# Side-chain changes in a minibinder against a Sphingomonas GFA family protein

The target is a GFA family protein from Sphingomonas, or possibly one domain of it.

Target sequence: MALHGSCHCSAVSFKAPAPEQITRCNCTYCDRVGALWAYCPPEDFTLLSEPAALLTYVPNEGSHYSCSTCGMVTHGRSPNCEDRDGEKMSYNVRMDVDFDRTAIHIIDLDGRHQW

Starting binder: GRREKLFRRLARILRRANKIKSDKQRDDFVWFMAQQNNMKLDVLREAVAAYREAAANGTETAEEIAERYVDIVQ

Predicted complex (target, then binder):
């Protein structure tokens, strides 16, 4: 199964695996944007639109991407680190409005105080 | 090398999981760490349970438990 994400204006779109669980982080960035994150290896993520349609925000080592036209936060890159073996793509599950999330387990990360 | 990095990472995960008091939050942490570190969830859960028991009884360190599981956790 695949998740097919698009920002509201459709300038940014992507394909990624349908997640078995979703991550919700309470850090100040994620709380503001209201994103619901899933993760996959970079080889399983496909950007279906032009990279030039993206705005990049790098608050630390990772990157968050949003649509340069409508501003929706669509995906990001999470680097290899002490808690992550290999780079992962993060993607905002909310960008697939047809994806049924009701049975999906939600992980609540405490990004403000460390987990 | 690679095994040594995995060993240290596993021991760290075990210690962090044991500090989480809520059963739900600990299960979520373990699930997330398995996903982020390409670990088999059932093996990581078993290692965490073993460490939590050993720590409660003062019998084994996280490193001793991690050595038991490092070759099978991925």
């Amino acid at each position: 199964m695949a998740l097919h994400g698009s920002c509201h204006c459709s300038a940014v779109s992507f394909k990624a695996p349908a997640p078995e669980q979703i991550t919700r982080c309470n850090c100040t960035y994620c709380d503001r944007v209201g994103a619901l994150w899933a993760y996959c290896p970079p080889e399983d993520f496909t950007l279906l639109s032009e990279p030039a349609a993206l705005l990049t925000y790098v608050p630390n080592e990772g990157s968050h991407y949003s649509c340069s036209t409508c501003g929706m936060v669509t995906h990001g890159r999470s680097p290899n680190c002490e808690d992550r073996d290999g780079e992962k793509m993060s993607y905002n599950v909310r960008m697939d409005v047809d994806f049924d999330r009701t049975a999906i387990h939600i992980i609540d990360l405490d990004g403000r105080h460390q987990w | 090398g690679r095994r040594e990095k995995l060993f240290r990472r596993l021991a760290r995960i075990l210690r962090r999981a044991n500090k989480i008091k809520s059963d739900k939050q600990r299960d979520d942490f373990v699930w997330f760490m398995a996903q982020q570190n390409n670990m088999k969830l059932d093996v990581l859960r078993e290692a965490v349970a073993a460490y939590r028991e050993a720590a409660a009884n003062g019998t084994e360190t996280a490193e001793e438990i991690a050595e038991r599981y490092v070759d099978i956790v991925q």

Nothing here was measured: every structure and every effect on binding is a computed prediction.

## Q36R

Replacing Gln36 in the binder's second helix with arginine brought a large predicted loss. The glutamine had packed against and hydrogen-bonded to the target's Arg84, with further bonds involving the backbone to Asp85 and Lys88. The variant could not be placed reliably on the target. A longer, positive side chain may be unwelcome beside two basic residues.

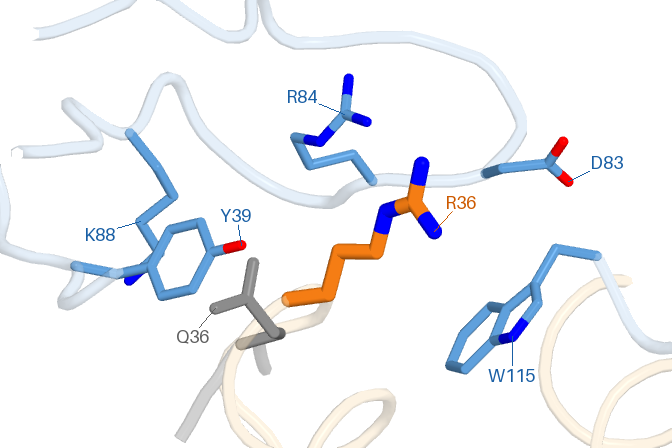
The Q36R change near target residues Tyr39, Arg84 and Lys88, with the old side chain in gray, the new one in orange and the target's residues in blue. Here and below, any dashes link polar atoms that lie close in one sampled model; a bond that most other predictions lack is treated as absent in the text.

## R16H

With histidine in place of Arg16, in the binder's first helix, predicted affinity fell sharply. Arginine had formed a salt bridge with the target's Asp83 and a hydrogen bond to the backbone of Trp115. No dependable binding pose emerged, but histidine, shorter and mostly uncharged, would probably struggle to do either job.

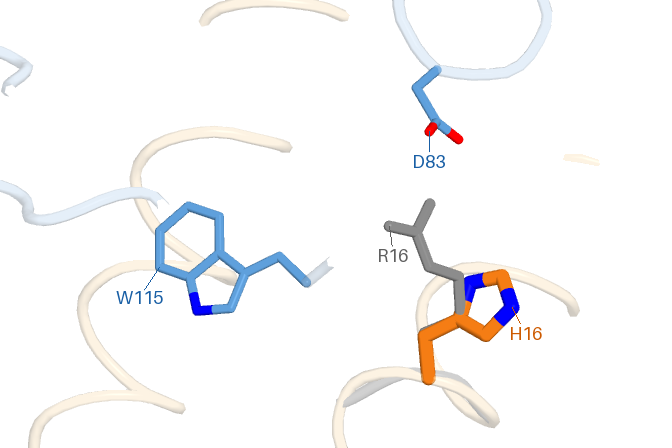
R16H laid onto the earlier design's pose, with target residues Asp83 and Trp115.

## Q35F

Phenylalanine at position 35, in the second helix, made a poorer predicted binder. Gln35 had only grazed the target's Tyr39 and Lys88, and the variant's placement was uncertain, so the contacts say little about why. This spot may prefer a flexible, polar side chain.

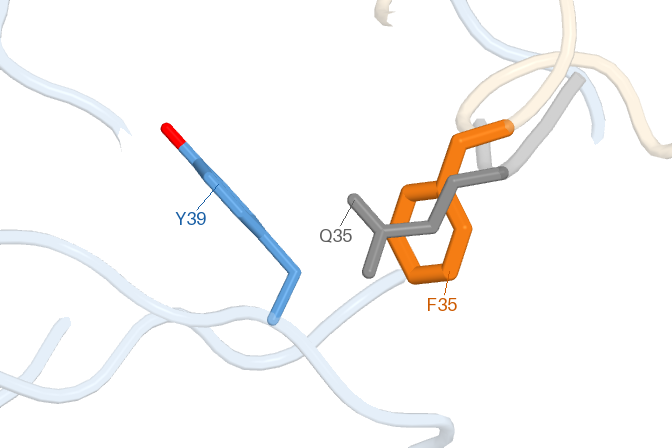
The Q35F change beside the target's Tyr39.

## F32Y

Changing the second helix's Phe32 to tyrosine produced a predicted gain. The ring still packed against the target's Thr23, Tyr39, Leu109 and Trp115, and the side chain now also hydrogen-bonded to Arg84. Tyrosine likely suited this site because it offered a hydroxyl to a polar neighbor without giving up aromatic packing.

Elsewhere, the binder's Ile20 gained packing on the target's Trp115, Gln35 settled against Tyr39, and Asn38 bonded to Lys88, while Arg9 lost its salt bridge to Asp85. The F32Y variant became the incumbent, the design that subsequent changes were made on and compared with.

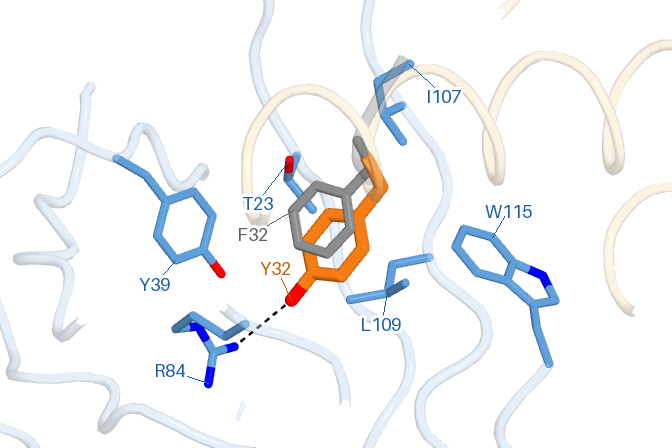
F32Y among target residues Thr23, Tyr39, Arg84, Leu109 and Trp115.

## N38S

Serine in place of Asn38, in the loop after the second helix, was predicted to bind more weakly. Asparagine had hydrogen-bonded to the target's Lys88 and the backbone of Asp85. Serine held no lasting contact, and the binder's Asn37 also stopped packing on Asp85. Although polar, serine was probably too short to stand in for the amide.

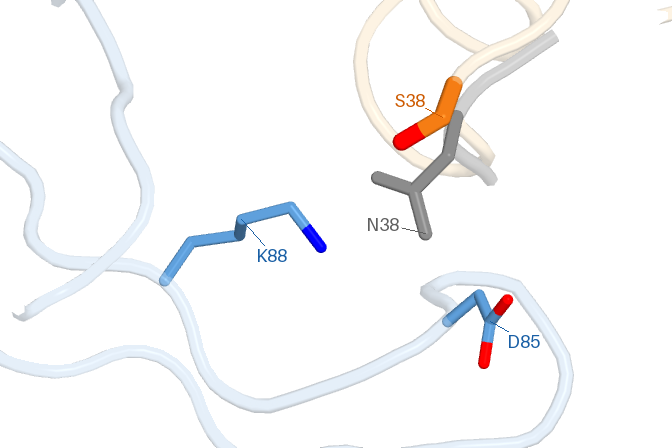
The N38S change with target residues Asp85 and Lys88.

## F29P

Predicted affinity fell when Phe29 became proline. Both residues packed on the target's Trp115, and the binder's Arg16 and Met33 gained contact with that ring. However, the binder's Asp28 lost its hydrogen bond to the target's His105 and moved away from Asp108, while Tyr32 came off Thr23. Proline cannot donate a backbone hydrogen bond, so it may have distorted the second helix and displaced its neighbors.

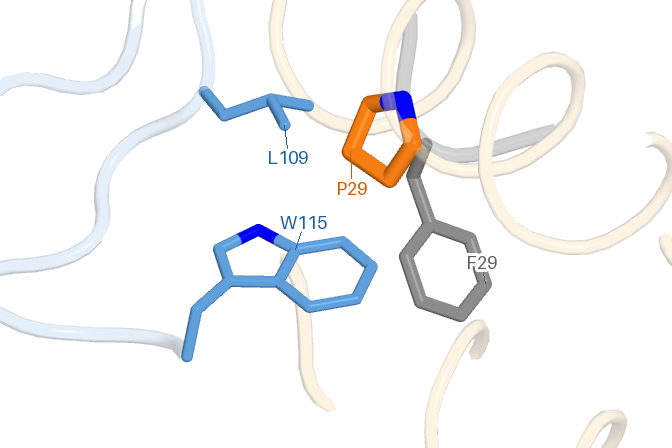
F29P next to the target's Leu109 and Trp115.

## Y32I

Isoleucine at position 32 was inferior to the incumbent by the score. It packed on the target's Thr23, Ile107, Leu109 and Trp115, but lacked tyrosine's contact with Tyr39 and hydrogen bond to Arg84. The binder's Lys24 and Asp28 also lost their links to the target's Asp108, and Ile20 left Trp115. Hydrophobicity alone seemed insufficient here, where a long aromatic side chain with a polar tip could reach more partners.

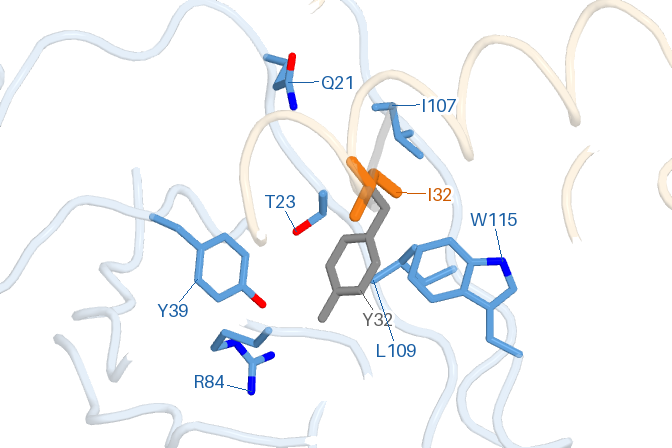
Y32I surrounded by target residues Thr23, Tyr39, Arg84, Ile107, Leu109 and Trp115.

## R9M

Swapping the first helix's Arg9 for methionine made a far poorer predicted binder. Arginine had hydrogen-bonded to the backbone of the target's Cys81 and Glu82 and packed on Asp85. Methionine merely brushed Cys81, Glu82 and Arg84. It has much of arginine's length, but neither the hydrogen-bond donors nor the positive charge that this acidic loop appears to favor.

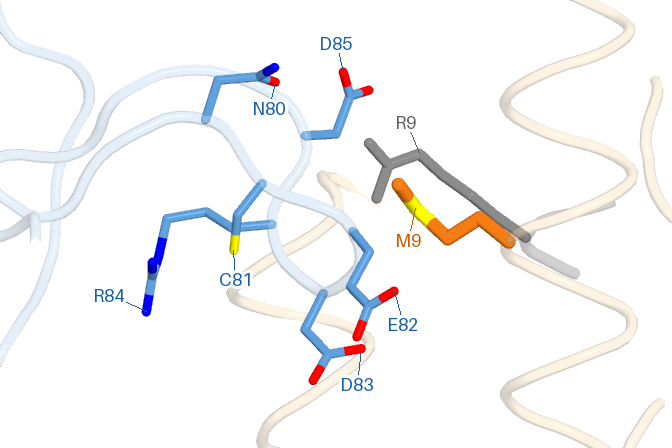
R9M beside the target loop from Asn80 to Asp85.

## Q36D

Aspartate at position 36 caused a large predicted loss. In the incumbent, Gln36 packed on the target's Tyr39 and Arg84 and took part in hydrogen bonds with Arg84, Asp85 and Lys88. A negative charge might seem a good match for the basic residues, yet the variant had no trustworthy pose. Since arginine had also fared badly, the site probably depends on glutamine's particular length and neutral amide.

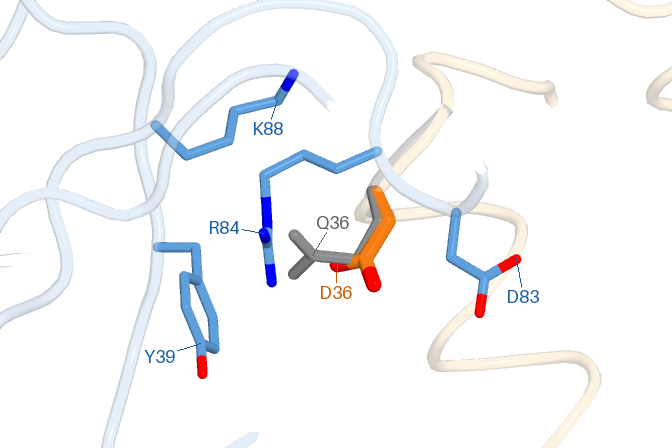
Q36D laid onto the earlier design's pose, with target residues Tyr39, Asp83, Arg84 and Lys88.

## W31R

Predicted affinity rose when Trp31, in the second helix, became arginine. Tryptophan had packed on the target's Gln21 and Ile107. Arginine kept the Ile107 contact, added packing on His105, and made a hydrogen bond with Gln21 involving the backbone. The binder's Gln35 also gained packing on Gln21, though Ile20 lost its contact with the target's Trp115.

Arginine's flexible hydrocarbon stem and polar end may fit this mixed surface better than a rigid ring does. W31R joined F32Y in the incumbent.

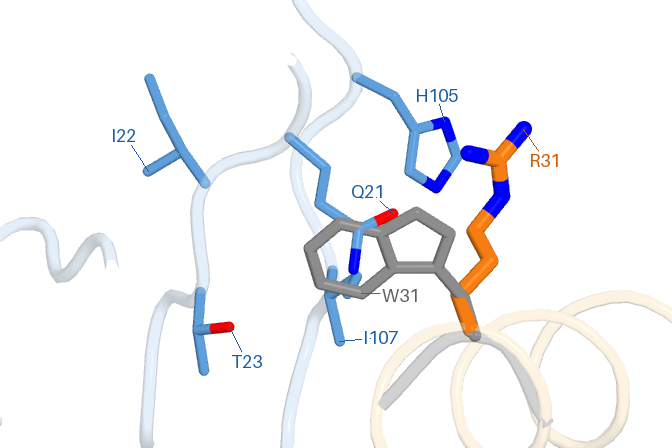
W31R with target residues Gln21, His105 and Ile107.

## D28K

With lysine replacing Asp28 in the second helix, the variant was predicted to bind much more weakly. Aspartate had sat close to the like charge of the target's Asp108, and lysine turned that pairing into a salt bridge while still packing on Ile107 and Trp115. But the hydrogen bonds to His105 and the Asp108 backbone disappeared. The binder's Tyr32 also lost packing on the target's Tyr39 and Ile107, although Gln35 gained a bond to Gln21.

Aspartate's short, hydrogen-bond-accepting side chain was apparently worth more than a better match of charges.

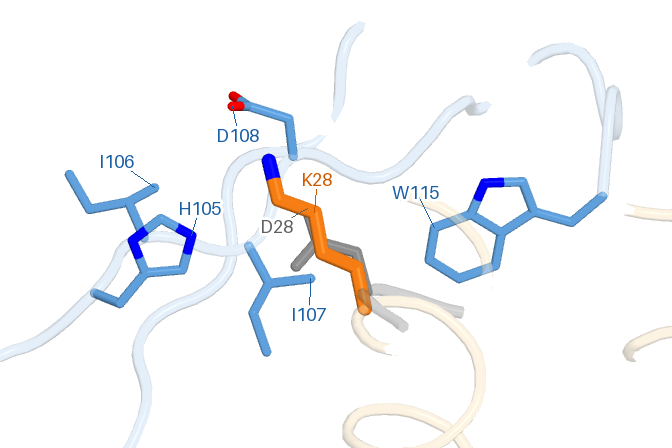
D28K near the target's His105, Ile107, Asp108 and Trp115.

## D28F

Phenylalanine at the same position was also far inferior by the score, and its binding pose was left unresolved. A ring might in principle pack on the target's Ile107 and Trp115, but it cannot reproduce aspartate's bonds to His105 and the Asp108 backbone. Those bonds are the likeliest common thread with D28K.

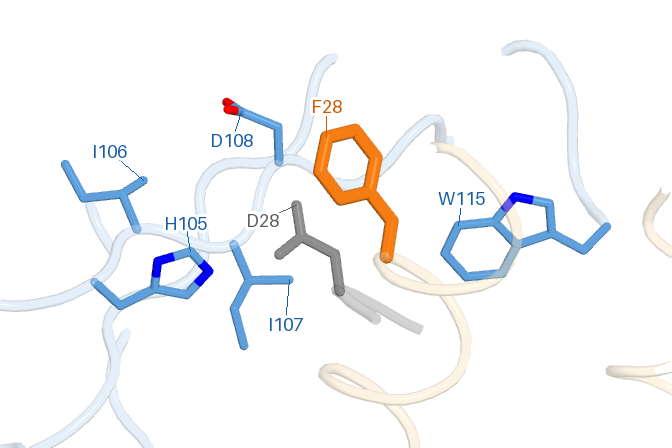
D28F with target residues His105, Ile107, Asp108 and Trp115.

## R9F

Putting phenylalanine in place of Arg9 sent predicted affinity steeply down. Arginine's bonds to the backbone of the target's Cys81 and Glu82 gave way to glancing contacts along that loop. The binder's Arg12 also lost packing on Glu82, and Asp28 lost it on Trp115. As with methionine, nonpolar bulk seemed no substitute for a charged hydrogen-bond donor.

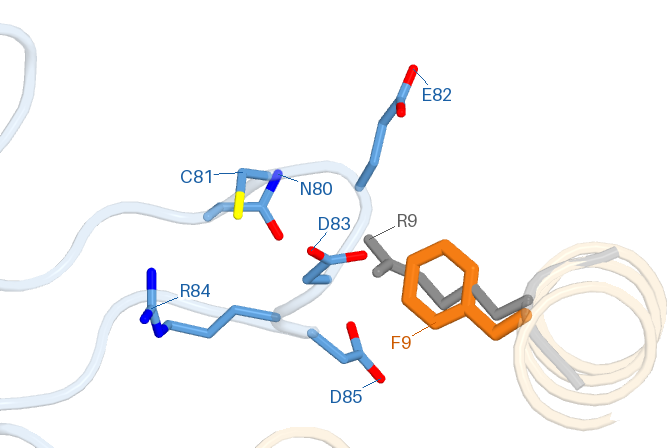
R9F against the target loop from Asn80 to Asp85.

## Q35L

Leucine at position 35 gave a predicted loss. Gln35 by now packed on the target's Gln21 and Tyr39, whereas leucine only skimmed Thr23, Lys88 and Ile107. The binder's Arg31 traded its backbone-mediated bond with Gln21 for a different hydrogen bond to that residue, and Tyr32 lost packing on the target's Ile107. Together with Q35F, this suggested that the position prefers a polar side chain to a hydrophobic one.

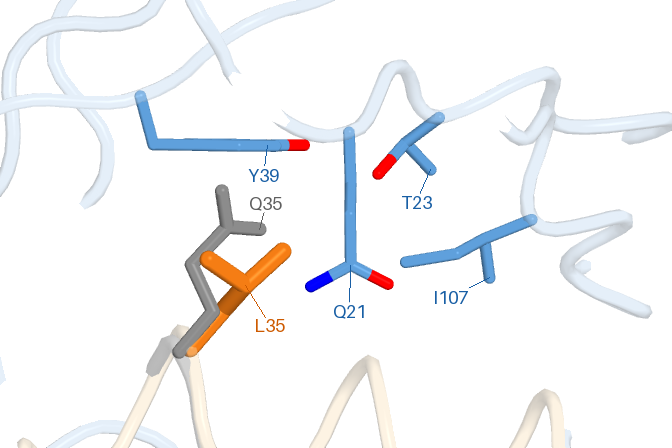
Q35L among the target's Gln21, Thr23, Tyr39 and Ile107.

## D42E

Lengthening Asp42 to glutamate, in the binder's third helix, left predicted affinity about the same. Neither residue made steady contact with the target, so little effect would be expected from a change that preserved the charge. The incumbent kept Asp42.

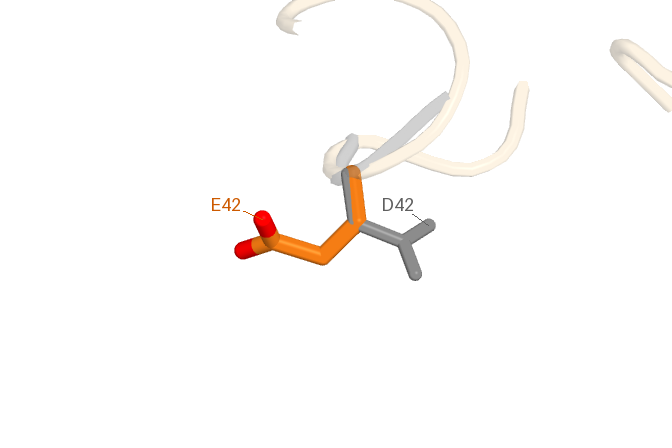
The D42E change, with no target residue close enough to be drawn.

## I20N

Asparagine in place of Ile20, in the loop between the first two helices, made a better predicted binder. Neither side chain had a persistent contact with the target, so direct contacts do not explain the gain. Elsewhere, the binder's Lys21 gained a hydrogen bond to the backbone of the target's Trp115 and Gln35 gained one to Gln21, while Asp28 stopped packing on Trp115.

Asparagine may have let the loop adopt a shape that positioned Lys21 better. I20N was carried forward alongside W31R and F32Y.

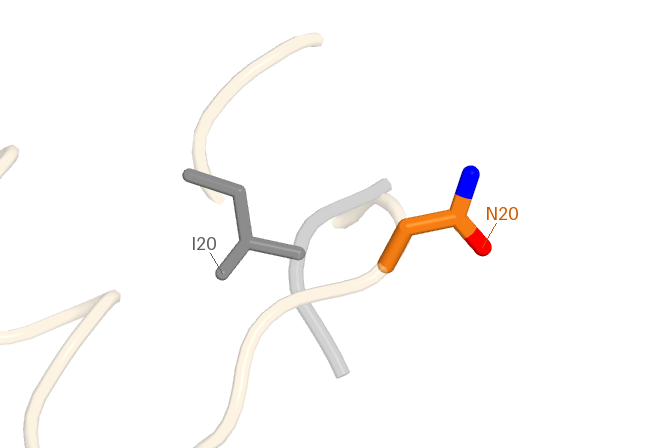
The I20N change, with no target residue near enough to appear.

## K24R

Exchanging Lys24 for arginine in the second helix made no appreciable difference by the score. Both formed a salt bridge with the target's Asp108, and arginine added a hydrogen bond to the backbone of Ile106. The extra bond brought no evident benefit, perhaps because the shared positive charge was what mattered. Lys24 stayed.

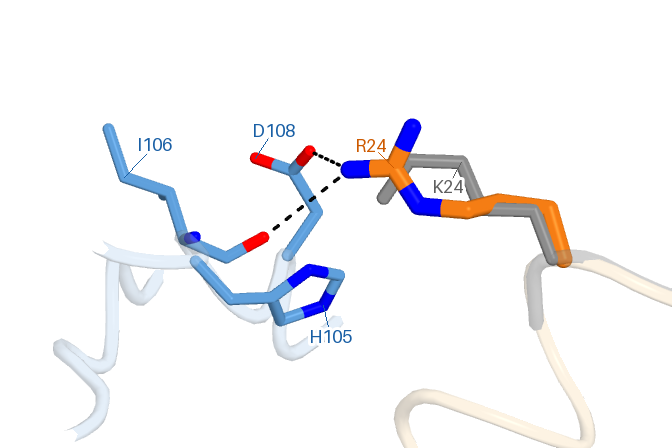
K24R with target residues His105, Ile106 and Asp108.

## N38L

The variant with leucine at position 38 was predicted to bind more weakly than the incumbent. Asparagine's hydrogen bonds to the target's Lys88 and Asp85 backbone were replaced by a faint touch on Lys88. Leucine is similar in size but nonpolar, while serine had been polar but short, so the site probably needs both reach and hydrogen bonding.

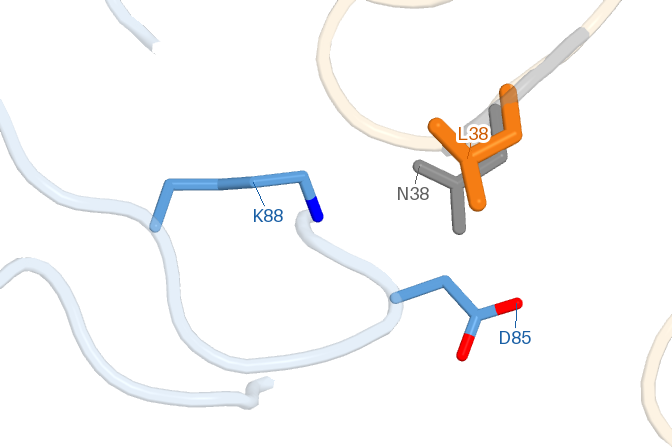
N38L beside the target's Asp85 and Lys88.

## The final design

The best design carried I20N+W31R+F32Y. It was predicted to bind much more tightly than the starting binder, and its interface was modelled with confidence.

Final binder: GRREKLFRRLARILRRANKNKSDKQRDDFVRYMAQQNNMKLDVLREAVAAYREAAANGTETAEEIAERYVDIVQ

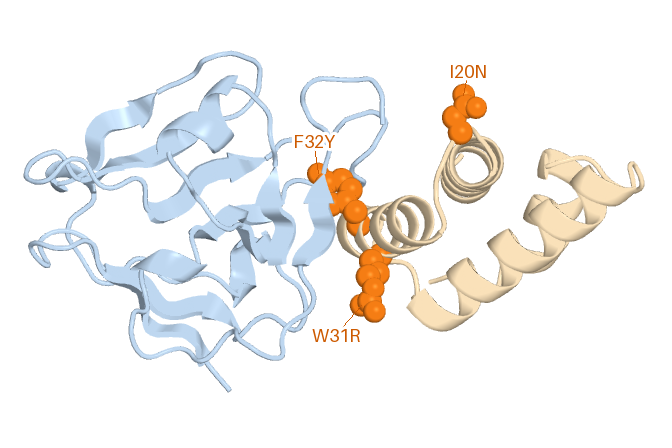
The whole final complex, with the target in pale blue, the binder in pale orange and the side chains that differ from the start as orange spheres.

## What this target wants from a binder

The predictions favor positive, hydrogen-bond-donating side chains along the target's acidic loop from Cys81 to Asp85. The binder's Arg9 bonded to its backbone and Arg16 paired with Asp83, and each replacement tried at either position brought a large predicted loss. The binder's Arg12, Met33 and Asn37 also contacted this loop, but were never varied.

On the second helix, the predictions favor tyrosine at position 32, combining packing on the target's Thr23, Tyr39, Ile107, Leu109 and Trp115 with a bond to Arg84. Arginine was preferred to tryptophan at 31, and either lysine or arginine served at 24, opposite the target's Asp108. Asparagine at loop position 20 appeared to help indirectly.

Precise polar side chains carried much of the rest: aspartate at binder position 28, glutamine at 36 and, with less at stake, glutamine at 35 and asparagine at 38. The predictions argue against hydrophobic replacements at 9, 28, 35 and 38, and against proline in place of Phe29. They also discourage choosing residues by charge alone, since at 28 and 36 the existing hydrogen bonds seemed to count for more than an opposite charge placed near the target's own.